# A minibinder against glycerol dehydratase

An arginine marks this site on a Bacillota glycerol dehydratase, standing where a strand gives way to a loop, with hydrophobic side chains close by. A script edits a 78-residue minibinder against this surface, and each mutant is compared with the parent, the best design so far. Every structure and ranking here is a computed prediction, untested at the bench.

Target: MIIKKPSIFIYTNEPDSAALKETCAGIEEEGLFFELKEMEKSALDELAWHAANDSMLGSGIGIRGNHIALQMRGLDKGYNIQSYQNPTKEQCRKLGANSARAIKKLAFKE

Starting binder: SPREELRRLFDEIEKLADEAEKDPSPEAKKKLKKQLQRFFKFAQNNGLQDSEEMQKGMKPIGRAFVLIDPDILLVSNQ

Folding the sequences together gives this model.
Amino acid sequence: MIIKKPSIFIYTNEPDSAALKETCAGIEEEGLFFELKEMEKSALDELAWHAANDSMLGSGIGIRGNHIALQMRGLDKGYNIQSYQNPTKEQCRKLGANSARAIKKLAFKE
Amino acid sequence: SPREELRRLFDEIEKLADEAEKDPSPEAKKKLKKQLQRFFKFAQNNGLQDSEEMQKGMKPIGRAFVLIDPDILLVSNQ
């Protein structure tokens, strides 16, 4: 019997390594799993939207270079919950945590 | 001002979320979704993504997401 663990999806295209690391740490702080997938070059909004819609949890993150976006299944493409260009490590960490908190009905971290 | 408008857009999210929670319907969810998207896009278009007003508005936003998509798999430490 194979059981696939529900995970937050992170779809990347040449992501900044520090941004990715901090985002993953944010998700782990909230006690959830994530799955990473490097994608062919596509727009940030495409990465985020498909990550959210492919996830059983409905929560997804796109990272392209030093751009990051948090998306939720149910929202239209381009209408990201949070997005940053050249985010700080703290912003990445909080965005990662918020991807988990959104599906736990918890308040987002400031 | 843009900051005042952002606060108004968020206040409307809270109102629509309260309504959707009390009386869930496809119409209530659609209104809430549209308002969430207006809020996010307005902040982005006006350079307000890191503003105090945006941060305050994002604090309670998790409730709204489960109201618009009840098919999202919920995590057990709720």

The binder's helix 2 lies along target Leu75, Asp76 and Tyr79. From helix 3, Phe65 meets target Met72, Leu75 and Ile81. The binder's tail then pairs Asp69 with that arginine, Arg73, and reaches toward target Leu32, Met56 and Leu57.

## Helix 2 and the Leu75 loop

K33F+D71V ranks far lower than the parent. Binder Lys33 normally leans on target Leu75, hydrogen-bonds to the Gly74 backbone and forms a salt bridge with Asp76, while Asp71 in the tail only grazes target Arg73. Phenylalanine cannot supply those polar bonds, but the mutant has no reliable pose to inspect.

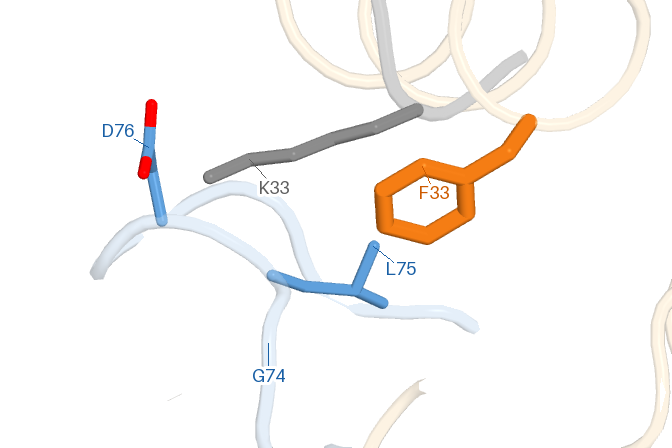
K33F beside target Gly74, Leu75 and Asp76, with the old side chain gray, the new one orange and target residues blue. These views use one predicted model apiece and draw its polar contacts as dashes; only those that persist from model to model count as bonds in the text.

K33H+I61V also falls far below the parent, again without a trustworthy pose. Histidine is shorter than lysine and mostly neutral, and valine trims a helix 3 side chain that rests on target Phe108. Losing binder Lys33 is the common thread, though neither mutant isolates it.

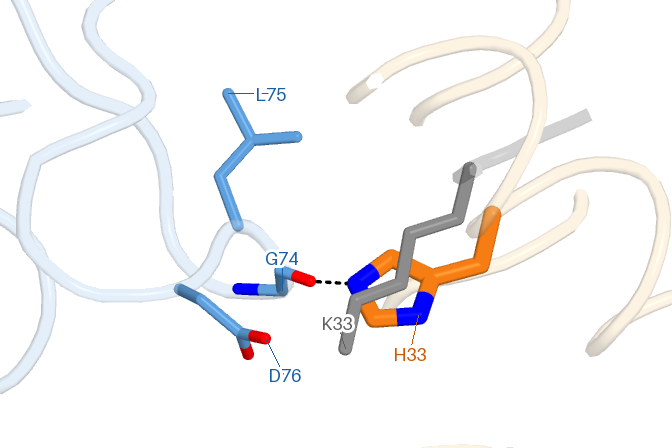
K33H near target Gly74, Leu75 and Asp76.

K41V+N77W ranks level with the parent. In helix 2, valine keeps the lysine's contact with target Tyr79, and in the tail, tryptophan reaches target Leu32 where asparagine made only glancing contacts. The pose shifts, however, and binder Lys33 and Lys59 lose interactions, perhaps offsetting the gain.

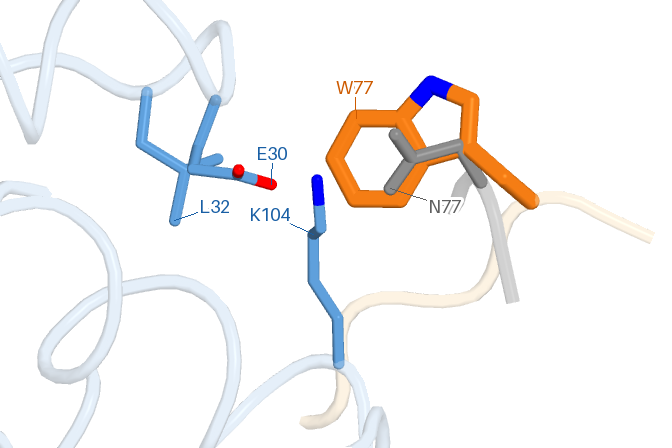
N77W among target Glu30, Leu32 and Lys104.

## Helix 3 and the target's C-terminal loop

Q49T+V66M makes no real difference. Threonine, in the loop before helix 3, gives up the hydrogen bond to target Ser83, but binder Gln44 picks one up. Methionine lies against target Lys105 just as valine did.

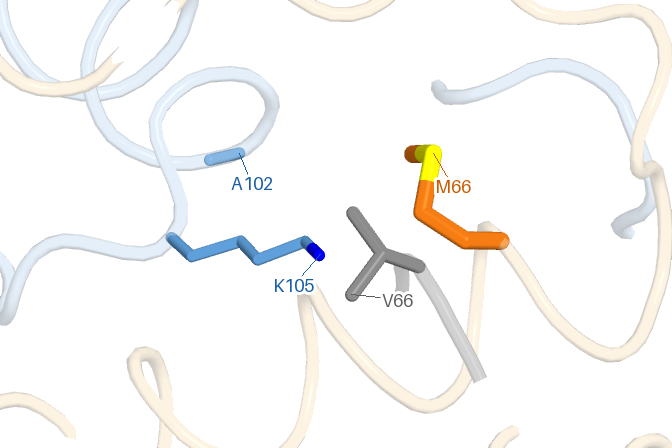
V66M near target Ala102 and Lys105.

M58R+D69L likewise leaves the ranking about unchanged. Arginine exchanges methionine's contact with target Ile81 for a hydrogen bond to Tyr84. Leucine abandons the salt bridge to target Arg73 but meets Gly58 and Ile103, and its backbone bonds to Lys105. In the shifted pose, these trades seem to cancel.

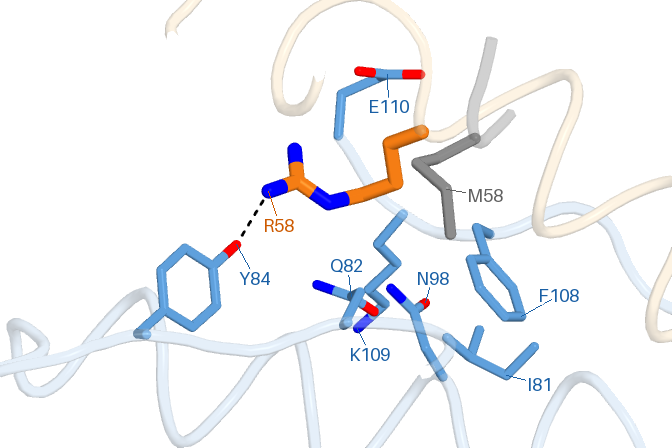
M58R with target residues including Ile81, Gln82, Tyr84 and Phe108.

N45E+K59M ranks higher and becomes the parent. Position 45, in helix 2, has no lasting target contact before or after. Binder Lys59 had a backbone bond to target Phe108 and a salt bridge to Glu110, whereas methionine settles against Ala107. Elsewhere, the backbone of binder Gln49 gains a bond to target Gln82. The Glu110 pairing appears dispensable, but neither edit can claim the improvement alone.

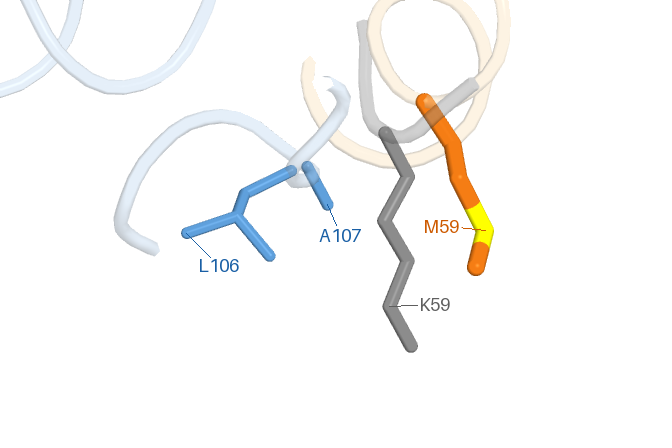
K59M beside target Leu106 and Ala107, with the old binder superposed on the new pose.

## The loops flanking helix 3

With I68R+L73V the ranking drops. Arginine, at the end of helix 3, makes fuller contact with target Gly74. But binder Leu73 had nestled against target Pro6, Met56 and Leu57, with a backbone bond to Met56, and valine holds none of this. The shorter side chain plausibly cannot reach that hydrophobic patch.

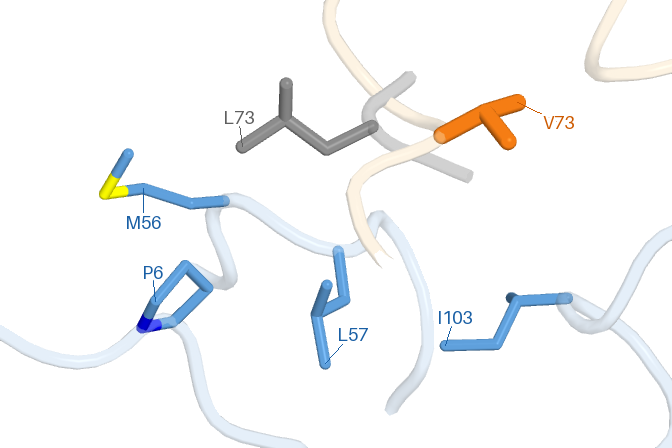
L73V by target Pro6, Met56, Leu57 and Ile103.

D50Y+I72R ranks lower too. Binder Asp50 hydrogen-bonds to target Tyr84 and Gln91, and tyrosine trades both bonds for a contact with Gln82. Replacing the lightly engaged Ile72 with arginine adds bonds to the target backbone at Leu57 and Arg73, but brings two positive charges together. Either the lost bonds or the repulsion could be responsible.

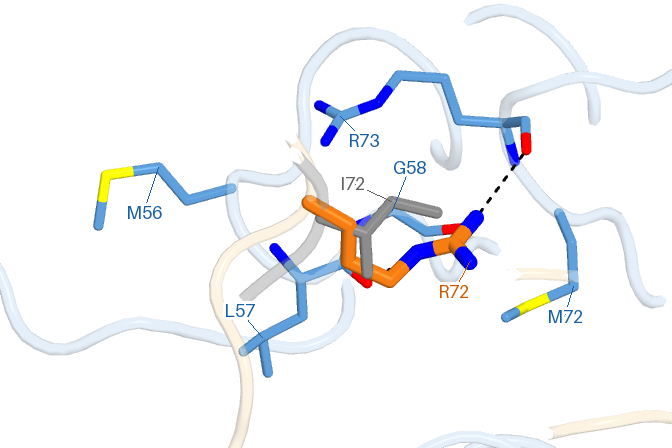
I72R among target Met56, Leu57, Gly58, Met72 and Arg73.

Q49R+D71N lands far below the parent. Arginine keeps the glutamine's bond to the target Ser83 backbone but loses those contacts it had with Gln82 and Tyr84. Asparagine, like aspartate, only skims target Met56 and Arg73. Both edits make the binder more positive beside a lysine- and arginine-rich site, which may matter, since the contacts hardly explain so large a fall.

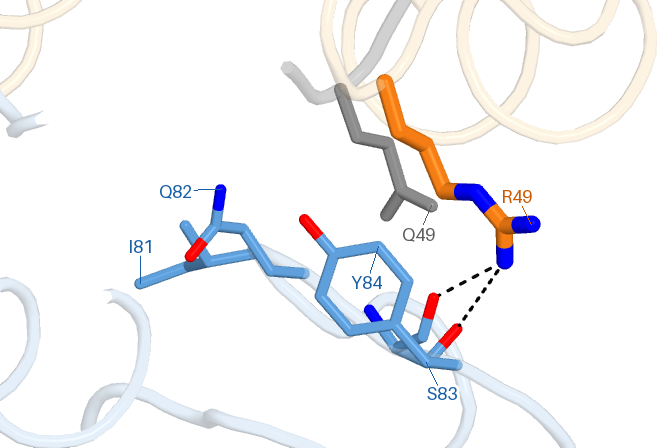
Q49R alongside target Ile81, Gln82, Ser83 and Tyr84.

## The two helices and the Asn80 edge

P60K ranks higher and is carried forward. Proline had no steady contact, and lysine just brushes target Leu106, while binder Ile72 now rests on target Met72. Proline lacks the amide hydrogen a helix needs, so the benefit may come from a more regular helix 3.

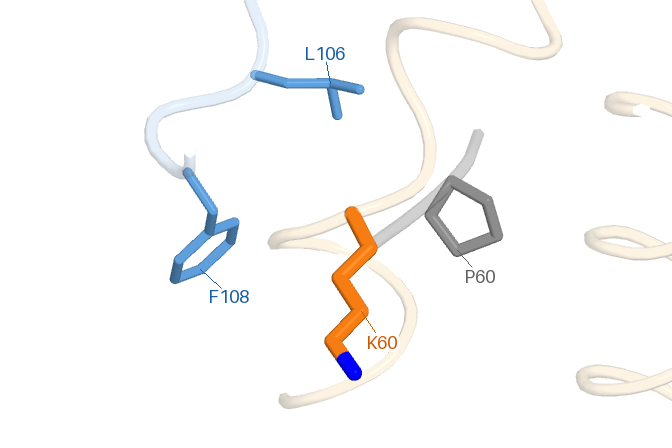
P60K near target Leu106 and Phe108.

Q44K ranks below this new parent. Binder Gln44, in helix 2, hydrogen-bonds to the backbone of target Asn80. Lysine loses that bond and makes only slight contact with Asp76 and Tyr79 in a different pose, suggesting that the bond helps seat this parent.

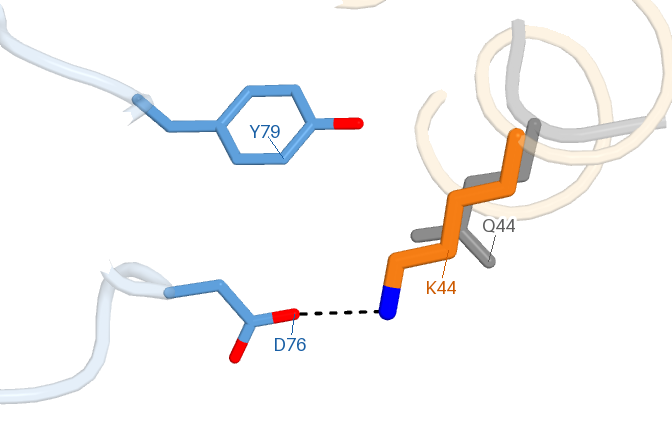
Q44K near target Asp76 and Tyr79, with the old binder superposed on the new pose.

Q44K+V66T also ranks lower. Again the Asn80 bond goes and the pose changes, leaving lysine without a regular partner. Threonine touches target Ala102 where valine was by now unengaged, but the mutant does not recover.

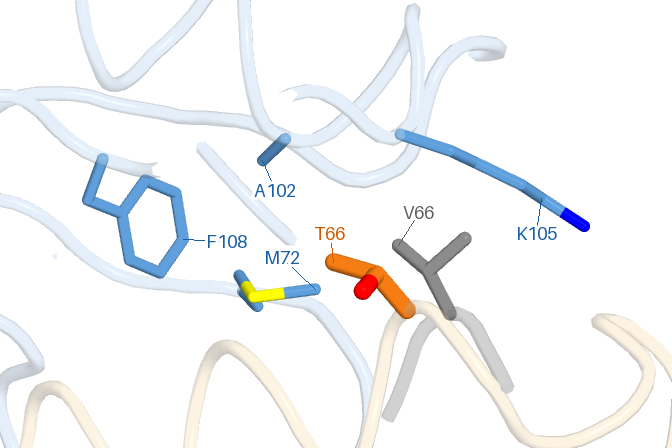
V66T among target Met72, Ala102, Lys105 and Phe108, with the old binder superposed on the new pose.

## Arg73 and the Gln91–Ala102 helix

D71R holds the parent's rank. Aspartate was scarcely in contact, and arginine places a like charge near target Arg73 at no apparent net cost. Binder position 71 evidently need not be acidic, which turns suspicion toward K33F and Q49R in the earlier pairs without settling either case.

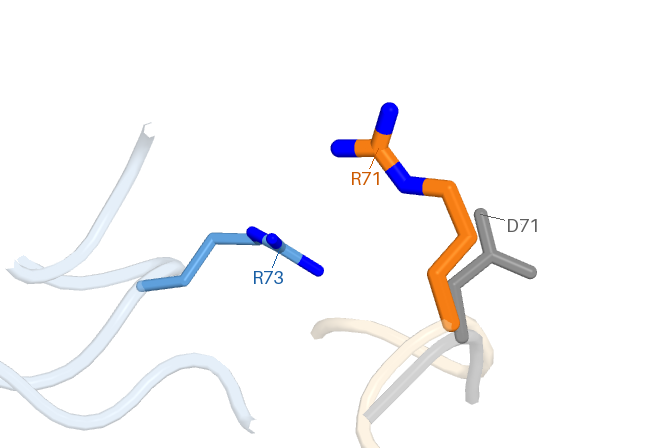
D71R next to target Arg73.

Q55V+G57Y moves the ranking higher and becomes the parent. In helix 3, Gln55 only skirted target Gln82, Lys94 and Asn98, whereas valine lies against Arg101, as binder Met59 now does too. The arginine's aliphatic stem may suit these nonpolar neighbors. The backbone of binder Asp50 also gains a bond to target Lys94. Tyr57, like the glycine before it, has no steady target contact but might stiffen the helix, so the credit cannot be divided.

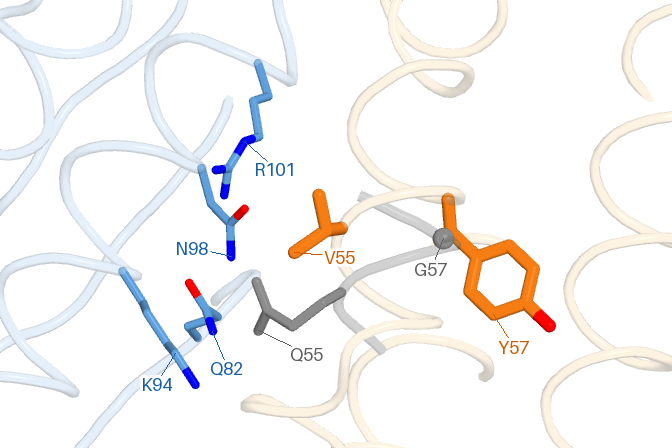
Q55V and G57Y with target Gln82, Lys94, Asn98 and Arg101.

Q44K+M59H ranks about even with the parent. Histidine keeps methionine's contact with target Arg101. Binder Gln44 now bonds to target Ser83, and lysine preserves that bond, which may be why it is tolerated here after faring poorly before.

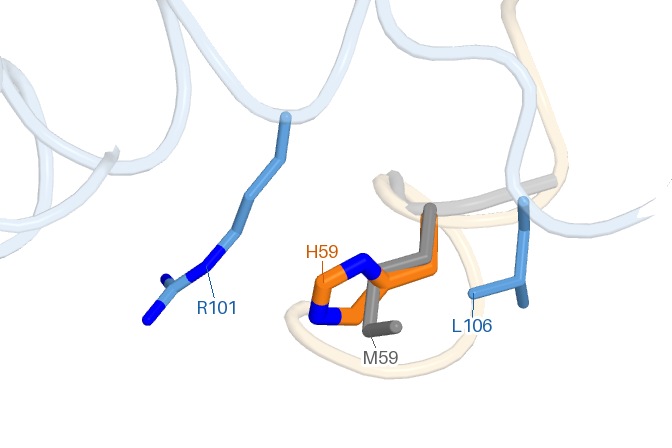
M59H beside target Arg101 and Leu106.

D50M+V75A ranks lower. Methionine spreads over target Tyr84, Glu90, Gln91 and Lys94 but forfeits aspartate's side-chain hydrogen bonds. Binder Val75 had fitted against target Leu32 and Leu57, pairing its backbone with Ile103 and Lys105, while alanine retains only a faint touch on Leu57. Either loss could account for the decline.

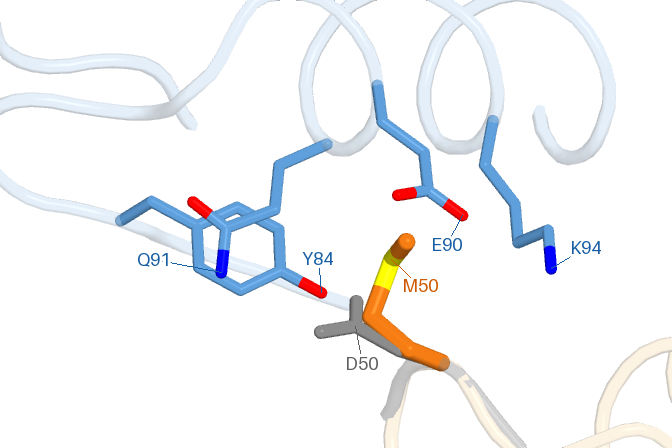
D50M among target Tyr84, Glu90, Gln91 and Lys94.

## The assembled interface

The best design carries N45E+Q55V+G57Y+K59M+P60K. It ranks far higher than the start, and its interface is predicted with confidence.

Final binder: SPREELRRLFDEIEKLADEAEKDPSPEAKKKLKKQLQRFFKFAQENGLQDSEEMVKYMMKIGRAFVLIDPDILLVSNQ

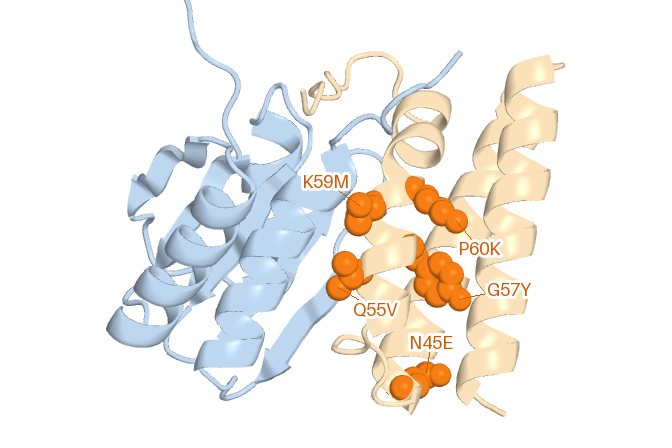
The final complex, target pale blue and binder pale orange, with side chains that differ from the start as orange spheres.

The predictions favor a binder with a hydrophobic center held by polar contacts at its edges. Binder Phe40, Met58 and Phe65 cover target Ile81, with Phe65 extending to Met72 and Leu75, although Phe40 and Phe65 are never varied. Val55 and Met59 offer nonpolar surface to target Arg101, and histidine also serves at 59. In the tail, Leu73 and Val75 fill the patch around target Leu32, Met56 and Leu57 while making backbone bonds.

At the edges, the favored binder residues are Lys33 opposite target Asp76, a side chain at 44 that keeps its hydrogen bond, Gln49 along the Gln82–Tyr84 strand, and Asp50 facing Tyr84 and Gln91. Proline at 60 is best avoided. So, on the weaker evidence of paired edits, are rings at 33, arginine at 49 or 72, bulky hydrophobic groups at 50, and smaller side chains at 73 and 75.